# Reading an Interface One Substitution at a Time

The target is a glutaredoxin family protein from unclassified *Prochlorococcus*; the binder is a 93-residue minibinder.

Target sequence: MAAFSLVLYTRKGCCLCEGLEKKLRELKLNKVTPQLSLRVVDIDHQLTPADVRERYNLEVPVMCIGPSDSLHKLIPLPRVSPRLNGEGLLKWLQKTCLNALESF

Starting binder sequence: PSEEEEFREFARFARRLRRILRHFLRKRVGDQSPEILALRELYDPITMFLEIQEEYDESDAPTLRRLRRRIMRRVRRNRRAVRRAVREYLADQ

A model of the two together, with the target as the first chain:
Amino acid sequence: MAAFSLVLYTRKGCCLCEGLEKKLRELKLNKVTPQLSLRVVDIDHQLTPADVRERYNLEVPVMCIGPSDSLHKLIPLPRVSPRLNGEGLLKWLQKTCLNALESF
Amino acid sequence: PSEEEEFREFARFARRLRRILRHFLRKRVGDQSPEILALRELYDPITMFLEIQEEYDESDAPTLRRLRRRIMRRVRRNRRAVRRAVREYLADQ
Repeated sequence: MAAFSLVLYTRKGCCLCEGLEKKLRELKLNKVTPQLSLRVVDIDHQLTPADVRERYNLEVPVMCIGPSDSLHKLIPLPRVSPRLNGEGLLKWLQKTCLNALESF
Repeated sequence: PSEEEEFREFARFARRLRRILRHFLRKRVGDQSPEILALRELYDPITMFLEIQEEYDESDAPTLRRLRRRIMRRVRRNRRAVRRAVREYLADQ
């Protein structure tokens, strides 16, 4: 299990969400520093807390990062450009996740 | 006017529509009715258009044309729902 989880909040029918999820699954996230595991959360799922649904209702896709074994606080990441993909997206994630880790 | 200027002009319309839809949809979190789902499906390409247009490059033009057509098609298809959202927005001002 990777030390940190990258949490992607999504909703069915969201084109930006589907595109970003596809790009993220094509990356080798287990090869990044910090090592990341991807979690995808449908904000409309019955088990998803209502406050999460309310918070991200019109903001999806939203990426957050937190420790995999202790998600006391998920830190939201900046919005990623829809143009970004492949190596550019990987480099963006590495930089952004390192910046967010200074908050722990 | 240039194509970039046409996209910028459409972005002004799209931002207004997004504001109206946001006002309407934030009150209806979790609503799965066909009308509400259709408005969410309209909200998505508006957001995508605006995010791409903000950092416009001429290679984006085909994508922006496609998104503009999709937005207008969905507005026409869902005109009753959009009018309802506009009315609620104006009533709440």

Nothing here was measured in a laboratory: the structures and the effects on binding are all computational predictions.

## The binder's loops

What happens if a loop glycine gains a large, greasy side chain? The first round makes one substitution in the starting design, G to L at position 30. G30 follows helix 1 and has no steady contact with the target. The change is predicted to be harmful, so the starting design remains the running best. The model finds no settled position for L30; perhaps a bulky greasy group sits poorly here with nothing to cover it.

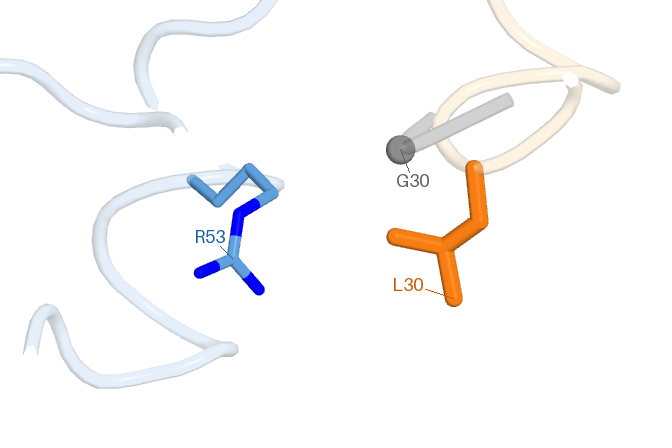
Close-up of G30L, with the old side chain in gray, the new one in orange and the target's R53 in blue. Dashes in these pictures mark polar contacts in a single prediction; a bond that most other predictions lack is treated as absent in the text.

Does one extra carbon matter if the charge stays the same? D to E at position 57 asks this in the loop before helix 3, where D57 lightly touches the target's R83. The substitution is predicted to be harmless, and the running best is unchanged. E57 has no settled position, but so slight a contact probably had little to lose.

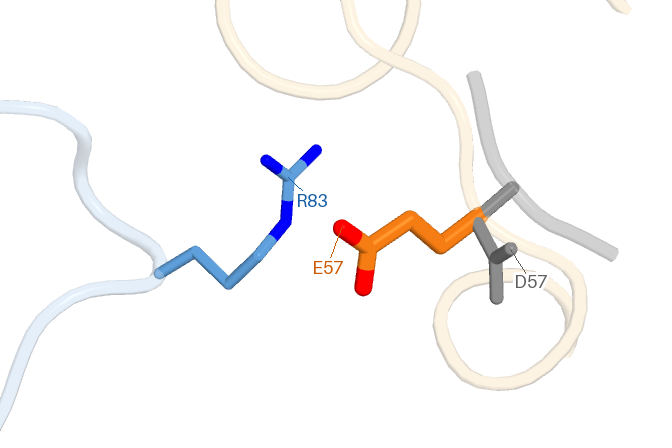
Close-up of D57E beside the target's R83.

## Helix 2 over C14 and C15

Should the binder offer this surface a charge or an aromatic ring? Two substitutions arrive together: D to R at position 31, a loop residue without steady contact, and D to F at position 44, on helix 2. The binder's D44 touches the target's C14 and C15, and its side chain hydrogen-bonds to the backbone of C15 and L16. The pair is expected to be a far stronger binder and becomes the running best. F44 now lies against the target's R11, C14, L58 and V60, while the binder's E41 meets G13 and P45 meets C15. R31 still touches nothing steadily. The broad greasy contact of F44 is a likely reason, though this round cannot divide the credit.

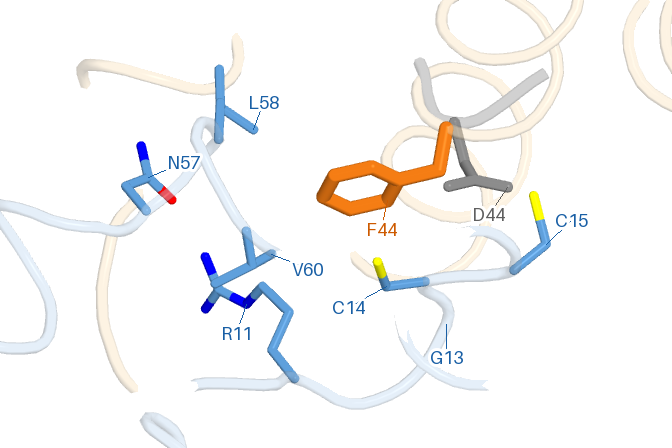
Close-up of D44F with the target's R11, G13, C14, C15, N57, L58 and V60.

What if aspartate returns to position 44 while a neighbor changes shape? The substitutions are F to D at position 44 and L to I at position 37, where L37 leans on the target's K12. Together they are predicted to be very harmful, and the running best stays. D44 keeps only C14, I37 has no steady contact, and E41 loses G13. Giving up the greasy contact with L58 and V60 may explain much of this, but the two changes are not separated.

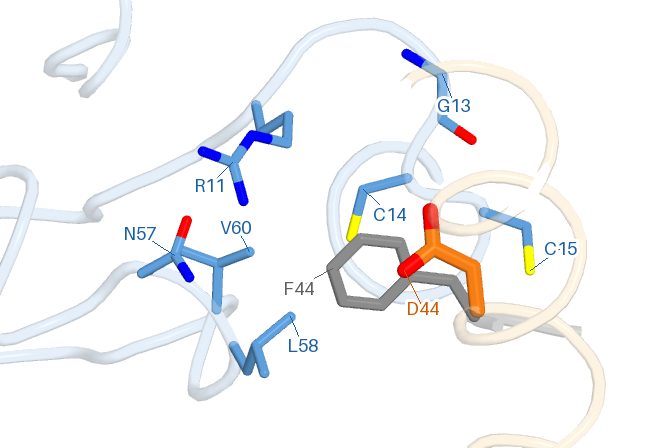
Close-up of F44D with the target's R11, G13, C14, C15, N57, L58 and V60.

## Facing the target's arginines

How exact must the side chains near R11 and R83 be? This round combines R to Q at position 40 with D to E at position 60. R40, on helix 2, rests against the target's R11 despite their like charges; D60, on helix 3, forms a salt bridge with R83. The double change is expected to be a far weaker binder and is set aside. Neither new side chain finds a settled position. Since E60 keeps the negative charge, its greater length may be a problem, but Q40 could equally be responsible.

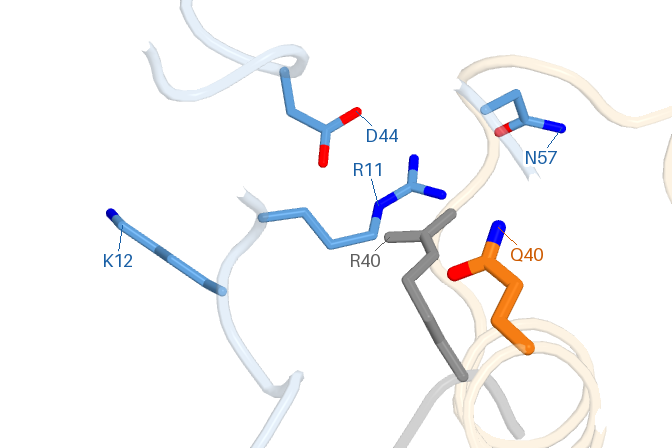
Close-up of R40Q with the target's R11, K12, D44 and N57.

Is the other acid facing R83 as particular? E to D at position 55 shortens a loop residue that bonds to R83 twice, by a backbone hydrogen bond and by a side-chain salt bridge. No real change is predicted: the substitution looks harmless, and the running best stands. D55 keeps both interactions, as its unchanged charge would suggest.

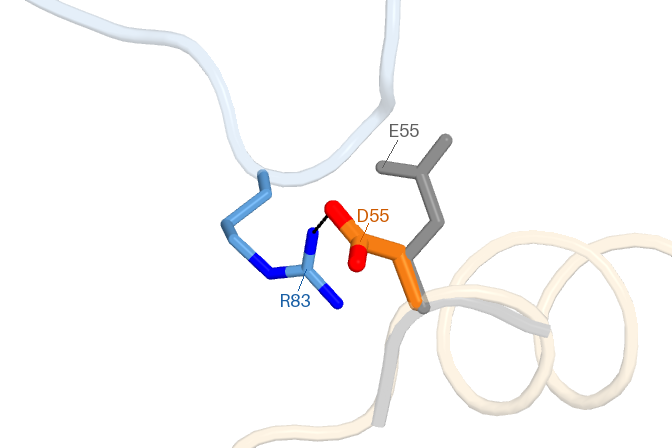
Close-up of E55D beside the target's R83.

Can an aromatic ring at position 44 carry a polar group? Here F to Y at position 44 comes with M to K at position 48. F44 covers R11, C14, L58 and V60; M48, also on helix 2, touches the target's C15 and L16. The combination is predicted to be harmful, and the running best is kept. Y44 gains hydrogen bonds to R11 and to the backbone of N57 but loses L58, K48 keeps only L16, and E55 loses its salt bridge with R83. Perhaps the added polarity does not repay the lost greasy contact, though the round leaves the two changes entangled.

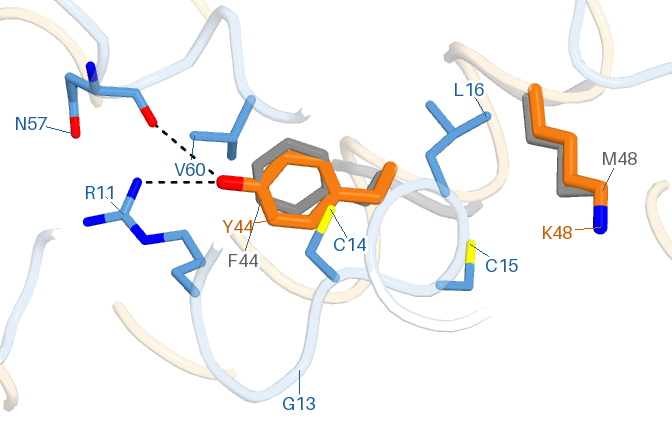
Close-up of F44Y and M48K with the target's R11, G13, C14, C15, L16, N57 and V60.

What does D60 contribute by itself? D to Q at position 60 alters only the residue that forms the salt bridge with R83. It is expected to be a far weaker binder, so D60 stays. Q60 has no settled position, and being neutral it cannot form a salt bridge with the arginine, which is a likely reason for the loss.

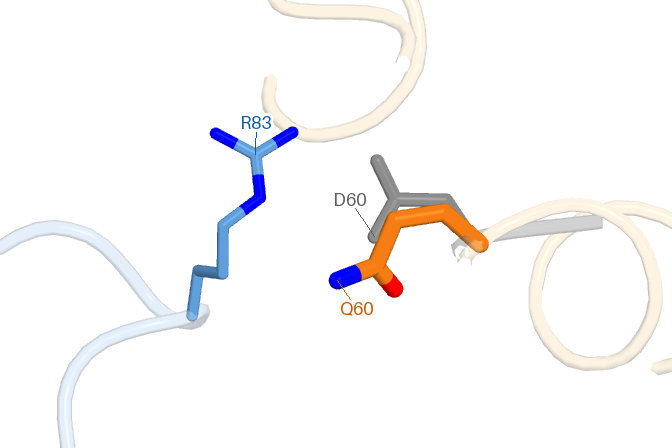
Close-up of D60Q beside the target's R83, with the variant laid onto the earlier design's pose.

Could positions 37 and 40 exchange their characters, greasy for charged and charged for greasy? The substitutions are L to R at position 37, next to the target's K12, and R to F at position 40, against R11. The pair is predicted to be very harmful, and the running best does not move. Neither new side chain settles. Bringing positive R37 toward positive K12 is one plausible cost; the share due to F40 remains unknown.

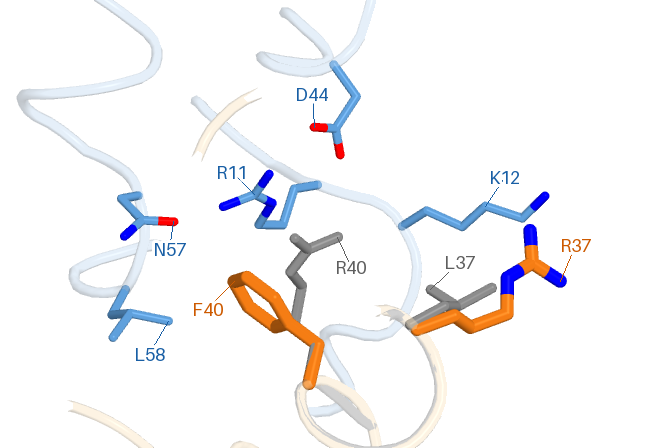
Close-up of R40F and L37R with the target's R11, K12, D44, N57 and L58, with the variant laid onto the earlier design's pose.

## From P82 back to C15

How much does a greasy side chain matter beside a proline? I to T at position 52 tests the end of helix 2, where I52 lies against the target's P82 and its backbone hydrogen-bonds to R83. A far weaker binder is expected, and I52 is retained. T52 only grazes P82, and the backbone bond to R83 is gone. Elsewhere, L25 gains a backbone hydrogen bond to N57, while F44 picks up G13 but loses L58. Threonine is smaller and more polar, so it probably covers the proline less well.

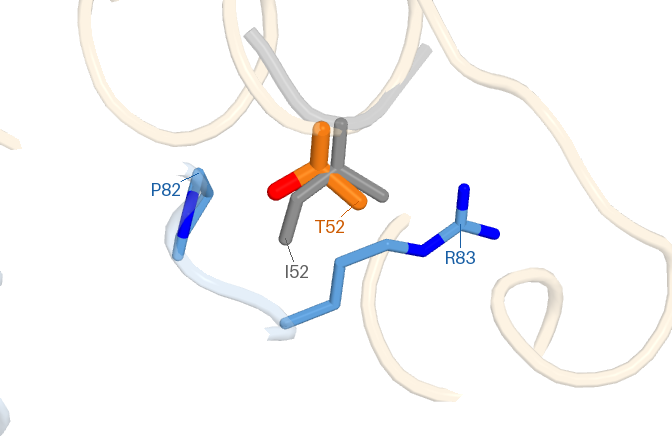
Close-up of I52T with the target's P82 and R83.

Does the residue over C15 have to be a proline? P to L at position 45 replaces a helix 2 side chain whose one steady contact is the target's C15. This substitution is predicted to be helpful, and the new design becomes the running best. L45 touches the same cysteine, so the contacts alone do not explain the gain; leucine's larger greasy side chain may cover C15 more fully.

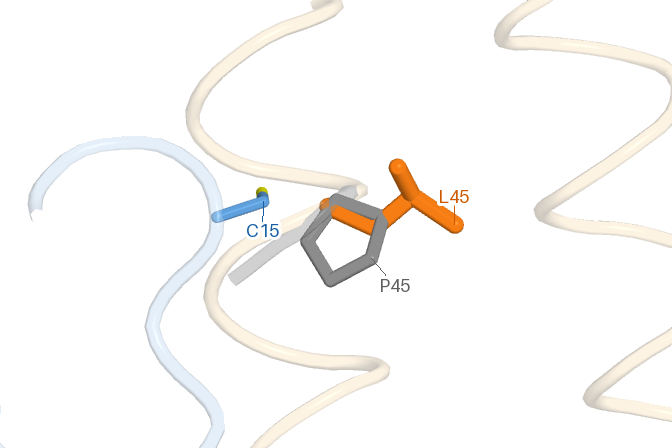
Close-up of P45L beside the target's C15.

## The middle of helix 2

Will any greasy side chain serve at position 44? F to V there is joined by E to K at position 41, where E41 lies against the target's G13. F44 still spans R11, C14, L58 and V60. Together the substitutions are predicted to be very harmful, and the running best holds. Neither K41 nor V44 has a settled position. Valine is smaller and lacks the ring, which may leave the surface uncovered, but the reversed charge at position 41 could also contribute.

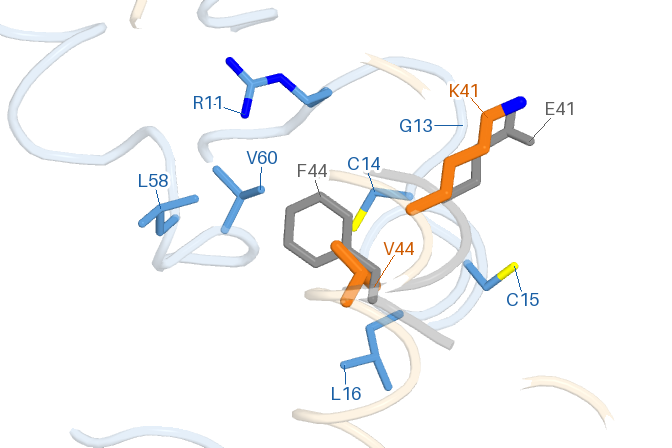
Close-up of F44V and E41K with the target's R11, G13, C14, C15, L16, L58 and V60.

Does position 41 need its charge at all? This round pairs E to Q at position 41, over G13, with G to A at position 30, where G30 has only a slight contact with R53. The pair is predicted to be harmless, and the running best is not replaced. Q41 still meets G13 and A30 still brushes R53. Glutamine is close to glutamate in size, which may be enough for a contact with glycine.

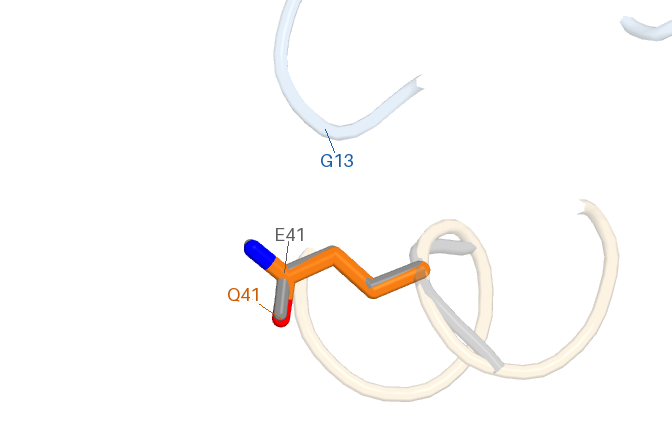
Close-up of E41Q beside the target's G13.

Can M48 become an acid? M to E at position 48 changes a side chain that touches C15 and L16. The outcome is level: a harmless substitution by prediction, with the running best left in place. E48 keeps L16 but not C15. Its length, similar to methionine's, may help it keep that contact.

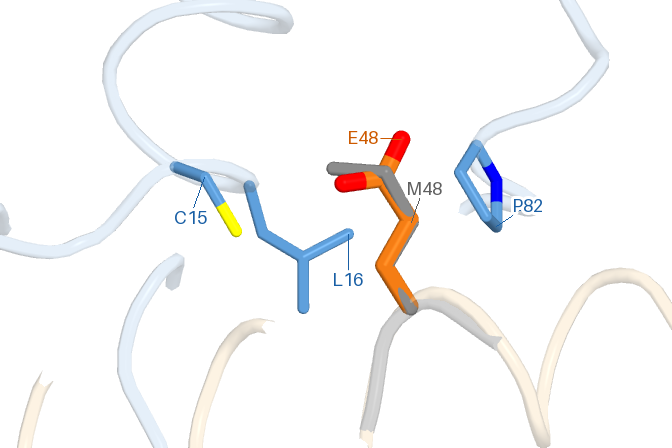
Close-up of M48E with the target's C15, L16 and P82.

Is it the ring or the hydroxyl of Y43 that counts? Y to F at position 43 removes only the hydroxyl from a helix 2 residue resting on the target's L58. It is predicted to be harmless, and the running best goes on unchanged. F43 holds the same contact, which suggests that the ring does most of the work.

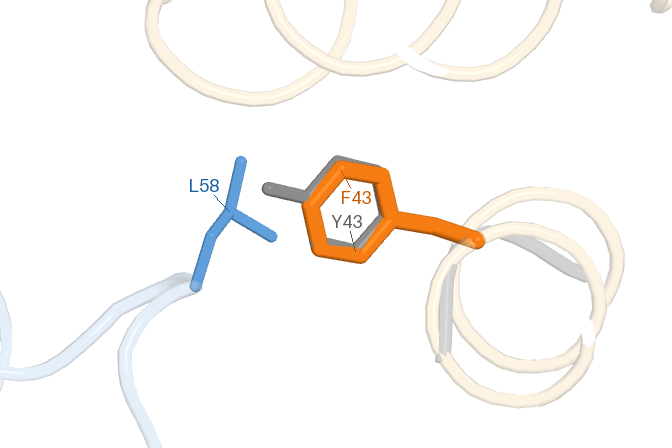
Close-up of Y43F beside the target's L58.

If glutamate is one acid for position 48, what of the shorter one? M to D is again measured against M48, with its contacts to C15 and L16. This time a far weaker binder is expected, and M48 remains. D48 still touches L16, but the binder's L45 loses C15. Both acids carry the same charge, so the shorter side chain is the likelier culprit.

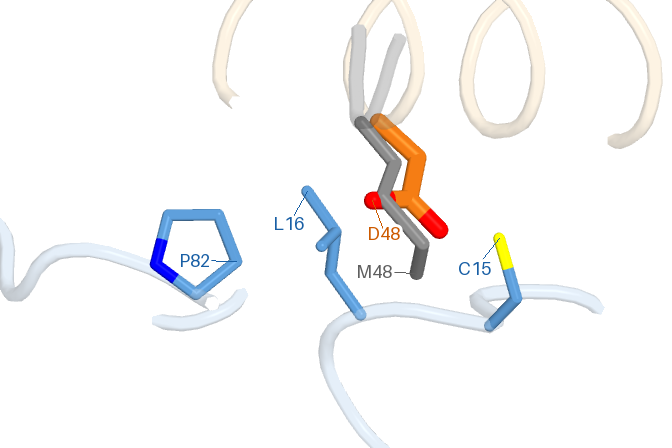
Close-up of M48D with the target's C15, L16 and P82.

## Helix 3 and helix 1

Can a new contact be added where there was none? T to R at position 63 changes a helix 3 residue with no steady contact. The predicted effect is neutral, harmless but no gain, and the running best stays. R63 hydrogen-bonds to the backbone of the target's P82 but comes near K23, a like charge. I52 gains contact with R83, while E55 loses its backbone hydrogen bond there. Gains and losses may simply cancel.

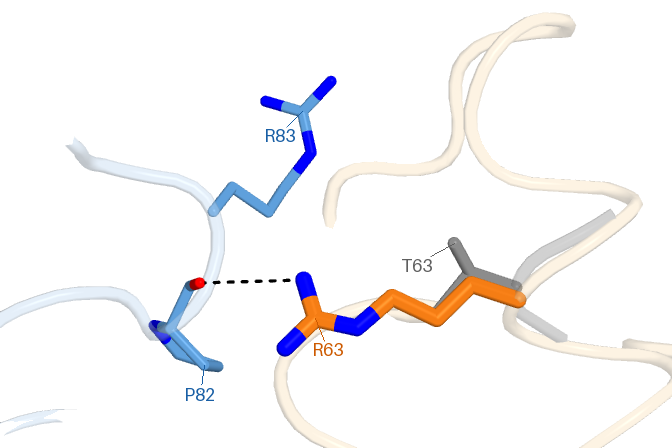
Close-up of T63R with the target's P82 and R83.

Does reversing a charge at the interface's edge matter? R to E at position 26, on helix 1, replaces a side chain that lightly touches N57 and L58. The substitution is predicted to be harmless, and the running best is carried on as it was. E26 makes the same light contacts, so little seems to depend on the charge here.

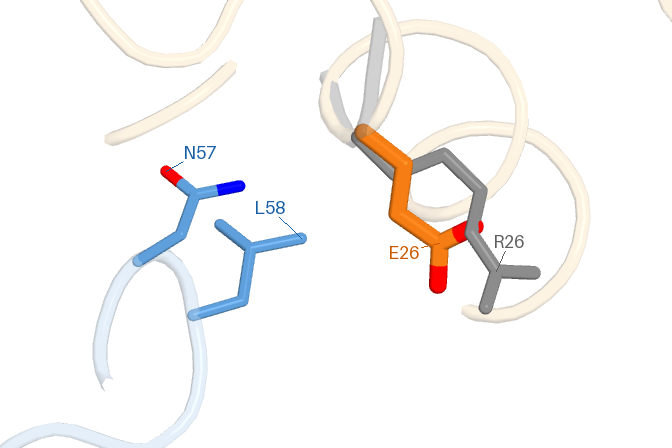
Close-up of R26E with the target's N57 and L58.

## The design that remains

The overall best is the design carrying D31R, D44F and P45L, and it is expected to be a far stronger binder than the start.

Final binder sequence: PSEEEEFREFARFARRLRRILRHFLRKRVGRQSPEILALRELYFLITMFLEIQEEYDESDAPTLRRLRRRIMRRVRRNRRAVRRAVREYLADQ

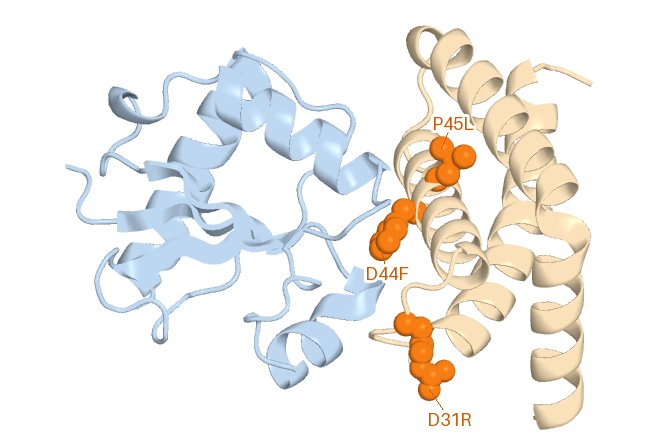
The whole final complex, with the target in pale blue, the binder in pale orange, and the side chains that differ from the start as orange spheres.

## What this target wants from a binder

The predictions favor a greasy helix 2 set between charged contacts. Position 44 is best served by phenylalanine, spanning R11, C14, L58 and V60; aspartate, tyrosine and valine all fared worse there, though always alongside another change. Leucine at 45 is favored over C15, and isoleucine at 52 against P82. Position 43 wants an aromatic ring, with or without a hydroxyl. Position 48 accepts methionine or glutamate but not aspartate.

Around the target's R83, the predictions favor an acid at 55, of either length, and aspartate at 60. Glutamine at 60 is costly by itself; glutamate was tried only in company. Arginine at 40 and leucine at 37 are the safer choices, since every change to them came within a losing pair. Position 41 tolerates glutamine, while lysine remains in doubt. R22, beside L58 and E59, and E51, beside R79 and P82, also form predicted salt bridges, but neither was varied.

What to avoid, on these predictions, is a bulky greasy residue at loop position 30, a small polar one against P82, and the loss of the acid facing R83 at position 60. Changes at the lightly touching positions 26 and 57 seem to matter little.